User: Which surface does this minibinder cover on its target, a TetR family transcriptional regulator from Rhodococcus pyridinivorans?

Target: MCRAAELTERYFYESFTDRDTFVREVYDHVADRARDALTEAVLSAPTLGRAEAAVRAFVELMVDDPAKGRVLLLAPLREPTISRRGIELAPAFVALVRDQLPPGGDEGQRHMVAVGAVGALTSLFMRYLEGDLAVSRDTLVRHCVALVEDAGRAACLQGDQGGDPSGRG

Starting binder: GEEMEELEREIRNFGEENPEELLQRIIEKWRESEKFREKFVKLVKRLLKEYFPPRLSDFPKELAIRADEEGGSDLFEALWEAGISA

Folding the sequences together gives this model.
Amino acid sequence: MCRAAELTERYFYESFTDRDTFVREVYDHVADRARDALTEAVLSAPTLGRAEAAVRAFVELMVDDPAKGRVLLLAPLREPTISRRGIELAPAFVALVRDQLPPGGDEGQRHMVAVGAVGALTSLFMRYLEGDLAVSRDTLVRHCVALVEDAGRAACLQGDQGGDPSGRG
Amino acid sequence: GEEMEELEREIRNFGEENPEELLQRIIEKWRESEKFREKFVKLVKRLLKEYFPPRLSDFPKELAIRADEEGGSDLFEALWEAGISA
Repeated sequence: MCRAAELTERYFYESFTDRDTFVREVYDHVADRARDALTEAVLSAPTLGRAEAAVRAFVELMVDDPAKGRVLLLAPLREPTISRRGIELAPAFVALVRDQLPPGGDEGQRHMVAVGAVGALTSLFMRYLEGDLAVSRDTLVRHCVALVEDAGRAACLQGDQGGDPSGRG
Repeated sequence: GEEMEELEREIRNFGEENPEELLQRIIEKWRESEKFREKFVKLVKRLLKEYFPPRLSDFPKELAIRADEEGGSDLFEALWEAGISA
């Protein structure tokens, strides 16, 4: 049955698609730049300084430029077309945290530790962007670096327990 | 007035002529004039909501990317907010 309602719905659907394409492509650009900046910060830093370099790079991209922080951290909560992308950006963040963990041990536990640390960092960045934390930028950075480094120590202690030959690798 | 109408025509034909010149000219005008910023935000909001002609080109995405690369955070934010509210 062809009706004016069906034609109106088609135009509405096409409108949604064009807007959604803009939102997705701009998000992807910002996310790609964030990932590249993190990679460069890690590669440019001595091994002992990589957690601090990565955290400082994220603060520079997301906190010092709040428009980009809102795109990366807040928009996926409200925009269905990028909600999965918000989840998919987390693996790059998780990998950076995992790079600070001791090699070896139970890979599943290392993953849990990294995911937890990223969750904590994300919550802190979001609250800072929204003005819910009364702390200086430097205090935020130091706290986030400590979180990453403490996660590494926790993973090392727990990793000694998980020598499963059939486990991950 | 006539400036915005000509700009709208150039935007609707984005990609047919020198798109890099158009993007750069918009960024320069944005930096120079608060009156241009106000008029341009209204223009972009209208264009992002209208499909007449039926579709926008890649213009708003390319401008947002260029603004971000050149440190134009307020232009980037204006484009993003226009797109989110469209």

Advisor: It covers a mostly helical patch, where target F22, V23, V26, V30 and V71 form a hydrophobic floor bordered by D18, R19, E25, H29, R33, D65, K68 and R70. The binder lies across it mainly with helices 4 and 5. All structures and effects on binding here come from computation, not from experiment.

User: What do the binder mutations K61F and L79Y do in round one?

Advisor: They are predicted to weaken binding sharply, leaving no reliable pose. Binder K61, on helix 4, forms a salt bridge with target E25, which phenylalanine cannot do. Binder L79, on helix 5, only grazes target F22. The starting design remains the running best.

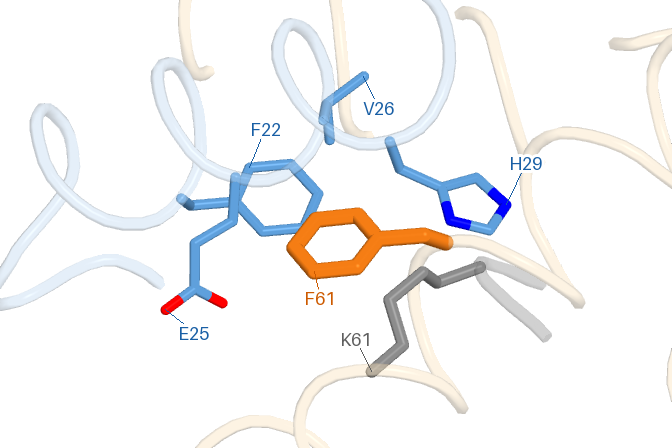
K61F near target F22, E25, V26 and H29, with the old side chain gray, the new one orange and target residues blue. Each close-up shows one of several predicted models, with close polar atoms joined by dashes; the text goes by what most predictions agree on, which may be fewer bonds.

User: And W80F with G83N, both on helix 5?

Advisor: The modelled interface deteriorates, so neither is kept. Binder W80 rests on target V23, V26 and V71; phenylalanine keeps these and adds Y27, A75 and I82. Binder N83 touches target F22 but lacks glycine's backbone hydrogen bond to R19. The pose shifts, and binder K61 stops packing on target E25. The smaller ring's extra neighbours may reflect that shift more than a better fit.

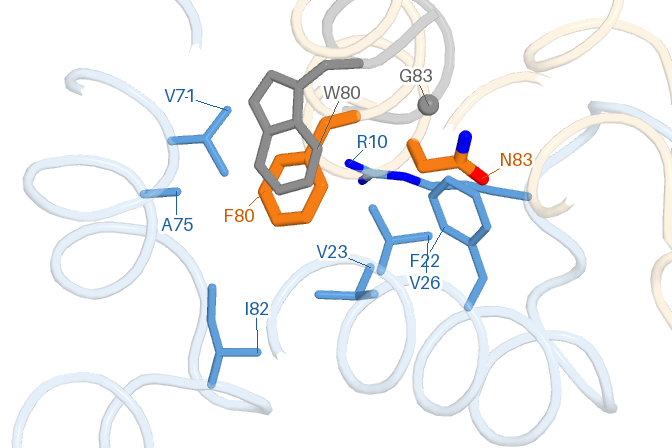
W80F and G83N with target F22, V23, V26, V71, A75 and I82.

User: What about W30F and I84A?

Advisor: Expected affinity falls steeply, and the binder's placement becomes uncertain. Binder I84 packs on target V23 and E79 and hydrogen bonds through its backbone to R19; alanine offers much less hydrophobic surface. Binder W30, on helix 2, has no steady target contact, though it might support the fold.

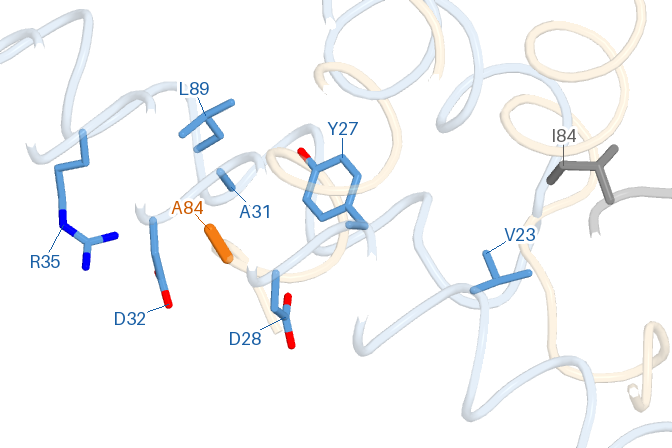
I84A overlaid on the earlier pose, with target V23, Y27 and A31.

User: Next come R55W and K61H, on helix 4.

Advisor: These are predicted to impair binding severely, with no trustworthy complex. Binder R55 makes no lasting target contact. Histidine at 61 is shorter than lysine and mostly neutral, so it probably replaces the salt bridge to target E25 poorly.

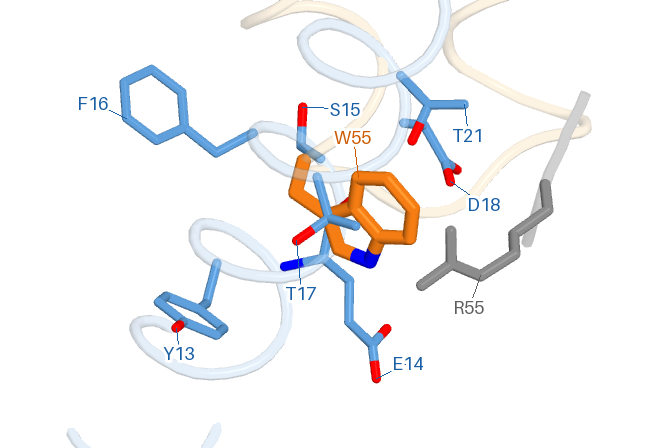
R55W superimposed on the earlier pose, near target E14, T17 and D18.

User: How do I65E, D68M and I84E fare?

Advisor: The modelled interface deteriorates greatly, and no pose is dependable. Binder I65 leans on target H29, while binder D68, also on helix 4, hydrogen bonds to H29 and forms salt bridges with target R33 and K68. Methionine gives up that charge, and glutamate at 84 would put an acid near target E79. Any of these could contribute.

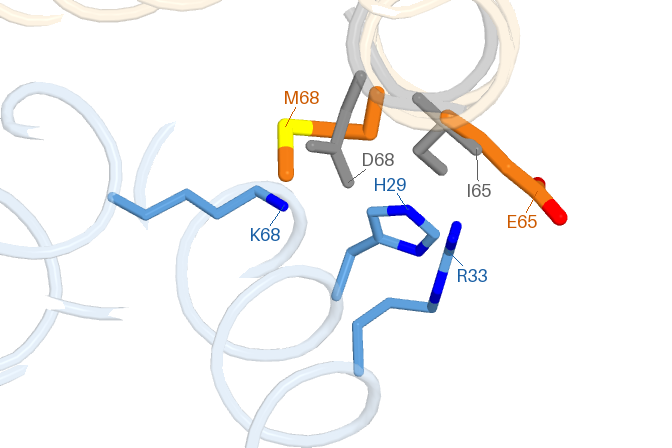
D68M and I65E with target H29, R33 and K68.

User: Round six brings K61Y, I84D and A86Y.

Advisor: They are expected to reduce affinity greatly, and the model cannot place the binder with confidence. Tyrosine removes the charge facing target E25, and aspartate seems ill suited beside target V23 and E79. Binder A86, in the terminal loop, only brushes target R19.

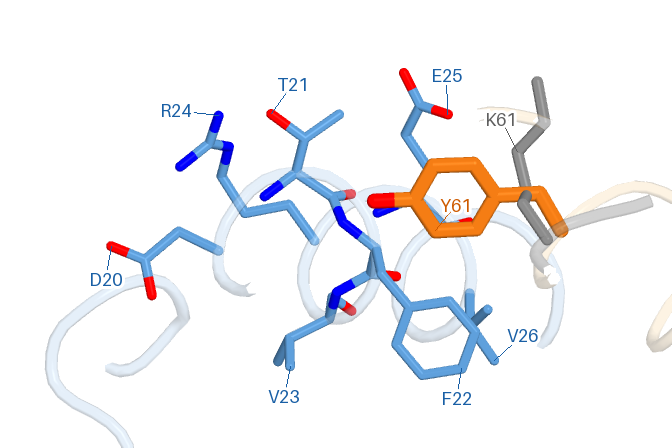
K61Y laid onto the earlier pose, with target F22, E25 and V26.

User: What happens with R55Q and L79R?

Advisor: Predicted binding diminishes drastically, with no settled pose. Neither original residue does much at the interface, so the contacts don't explain this. One possibility is that binder L79 helps pack the binder's own helices, a job that suits leucine better than arginine.

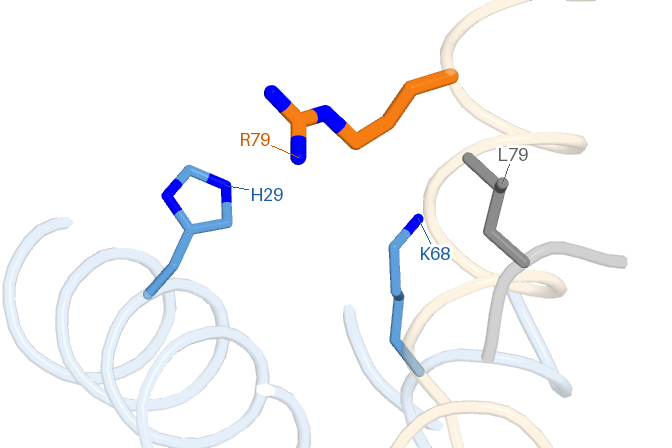
L79R overlaid on the earlier pose, with target H29 and K68.

User: And Y51I, F76Y and A86Y?

Advisor: This set is predicted to weaken binding greatly, leaving the pose in doubt. Binder Y51, in a loop, rests against target D18. Binder F76, on helix 5, nestles among target V26, V30, K68 and V71, where an added hydroxyl might be buried without a partner.

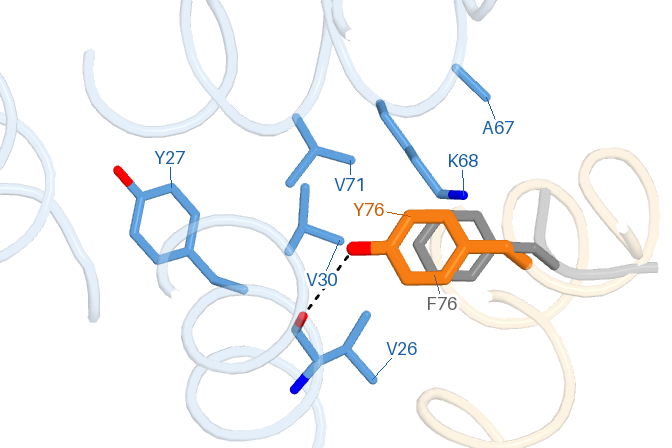
F76Y among target V26, V30, K68 and V71.

User: What if those first two positions become charged, with Y51R and F76E?

Advisor: A large loss of affinity is expected, and no credible pose emerges. Arginine could in principle pair with target D18, and glutamate with target K68. But glutamate at 76 also trades an aromatic ring for a charge among valines, which is probably costly.

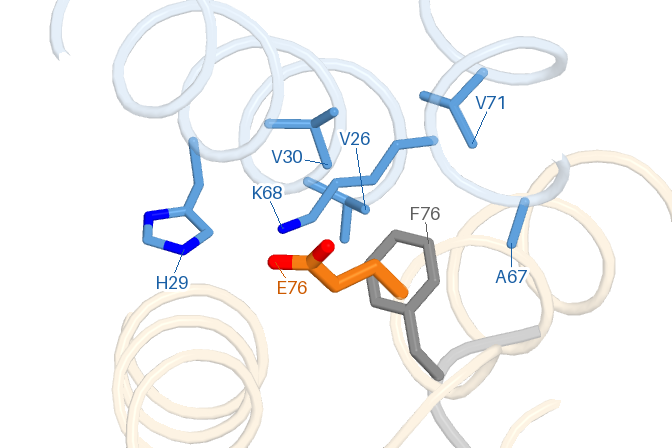
F76E with target V26, V30, K68 and V71.

User: Round ten combines P54E, F76Y and I84F.

Advisor: The modelled interface deteriorates badly, without a reliable placement. Binder P54, on helix 4, skims target D18, which glutamate might repel. Tyrosine again brings a hydroxyl to the valine patch, and phenylalanine at 84 may crowd target V23.

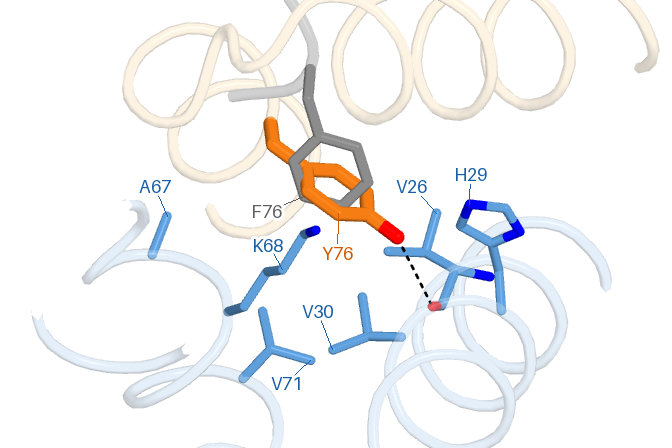
F76Y beside target V26, H29, V30 and V71.

User: What do R55I, D68P and A86V do?

Advisor: They are predicted to diminish binding heavily, and the complex is uncertain. Binder positions 55 and 86 have little contact to lose. Proline at 68 cannot form salt bridges with target R33 and K68, and it may also distort helix 4.

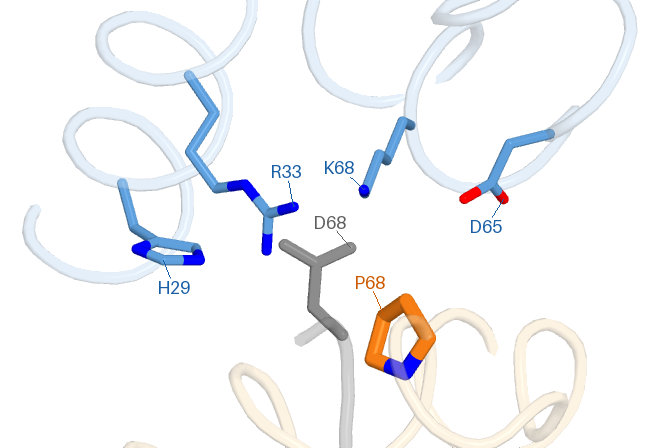
D68P with target H29, R33, D65 and K68.

User: How about K61W, D68K and L79F?

Advisor: Expected affinity drops sharply, with no convincing pose. Tryptophan forfeits the charge pairing with target E25, and the new lysine would face the like-charged target R33 and K68. The contribution of L79F cannot be separated.

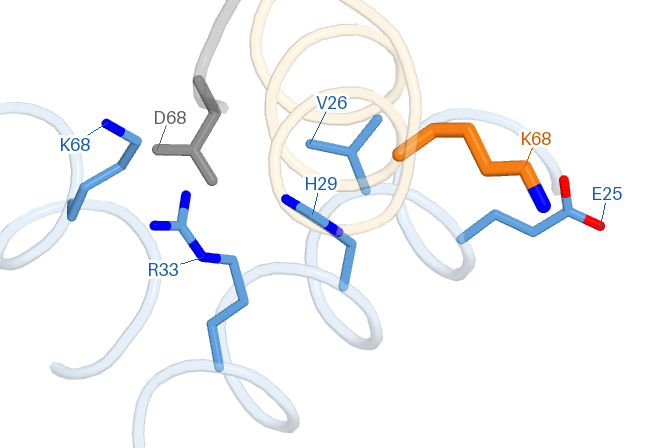
D68K superimposed on the earlier pose, with target H29, R33 and K68.

User: And Y51L, D68M and A86M?

Advisor: These are predicted to impair binding, though the binder still docks. Binder L51 leaves target D18 and just grazes Y11 and F12, while binder M86 packs on target R19. Binder M68 touches target H29, V30 and K68 but loses aspartate's hydrogen bonds and salt bridges. Binder E69 now pairs with target R33, apparently too little compensation, and binder G83 loses its bond to target R19.

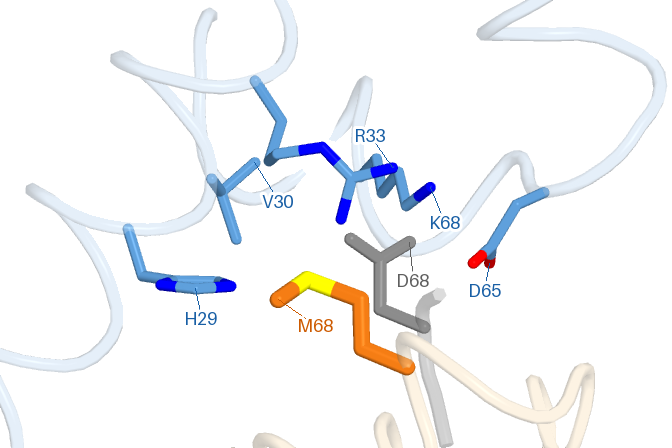
D68M with target H29, V30, R33 and K68.

User: What follows from I65L, D68K and E77R?

Advisor: Binding is predicted to weaken markedly, and no pose can be trusted. Binder E77, on helix 5, packs on target A67 and forms a salt bridge with R70. Reversing both acids would set positive charges against target R33, K68 and R70, probably mattering more than the leucine beside H29. The running best is still the starting design.

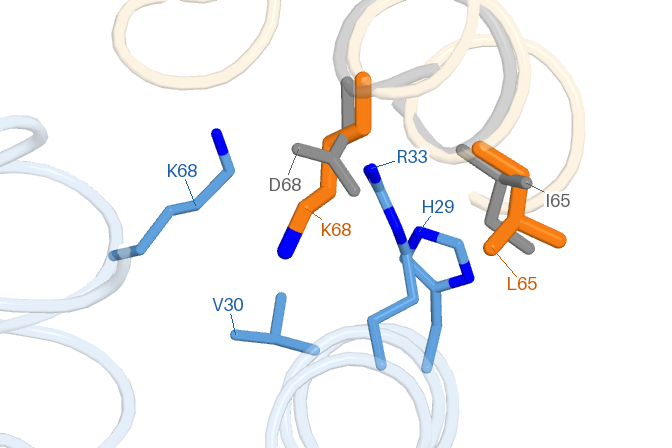
D68K and I65L laid onto the earlier pose, with target H29, R33 and K68.

User: What about P54A with I84V?

Advisor: The pair is predicted to boost binding and becomes the running best. Binder A54 has no steady target contact. Binder V84 keeps the backbone hydrogen bond to target R19 but loses isoleucine's packing on V23 and E79, and binder G83 loses its own bond to R19. Meanwhile, binder F52 settles onto target D18, R19 and F22. Removing proline may let that loop adjust, though neither mutation is tested alone.

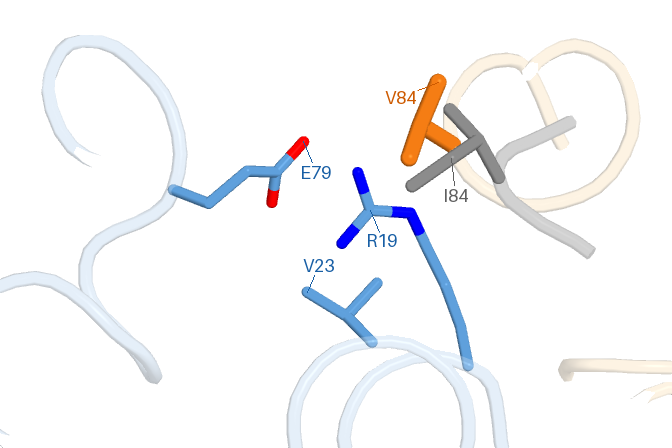
I84V with target R19, V23 and E79.

User: On that design, what do K39E, P53T and P60M do?

Advisor: The modelled interface improves, so all three join the running best. Binder position 39, on helix 3, stays away from the target. Binder T53, in the loop, brushes target D18, and binder M60, on helix 4, packs on target F22 as proline did. Target D18 gains hydrogen bonds with the backbone of binder A54 and, through its own backbone, with binder S57. Replacing the prolines plausibly lets the start of helix 4 fit more closely, but no single mutation can be credited.

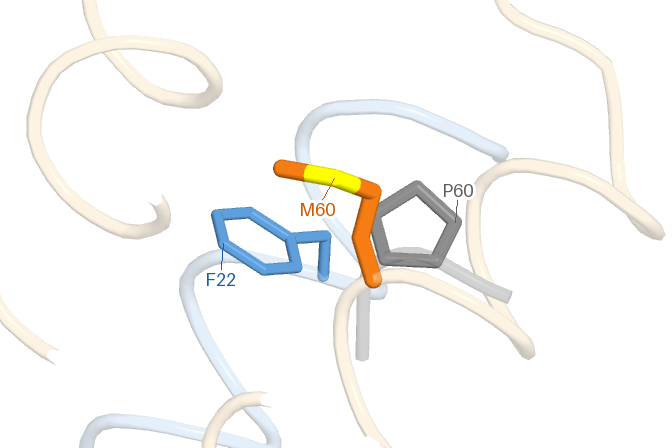
P60M against target F22.

User: Which design comes out best overall?

Advisor: The one carrying K39E, P53T, P54A, P60M and I84V. It has a confidently modelled interface and is predicted to bind far more strongly than the start.

Final binder: GEEMEELEREIRNFGEENPEELLQRIIEKWRESEKFREEFVKLVKRLLKEYFTARLSDFMKELAIRADEEGGSDLFEALWEAGVSA

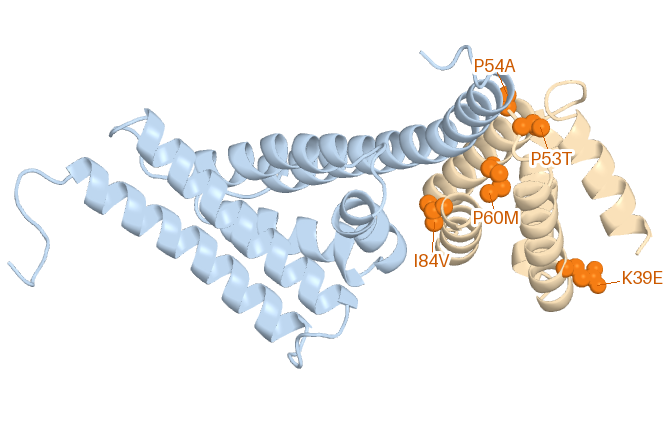
The whole final complex, with the target pale blue, the binder pale orange and side chains that differ from the start as orange spheres.

User: So what does this target want from a binder?

Advisor: The predictions favor hydrophobic side chains on its floor: binder F76 and W80 over the target's valines, A64 against V26, and F52 and M60 against F22. Around the rim they favor complementary charges, with binder K61 facing target E25, binder D68 facing target R33 and K68, and binder E77 facing target R70. They also favor binder A54 and S57 hydrogen bonding to target D18, with no prolines at 53, 54 and 60, and a modest branched residue such as valine at 84.

Mutations come in groups, so the cautions are inferences. The predictions argue against rings at binder position 61, losing the acid at 68 or 77, polar groups at 76, and acidic, tiny or bulky residues at 84. Binder R55 and L79 also look safer left alone, although they make little or no contact with the target.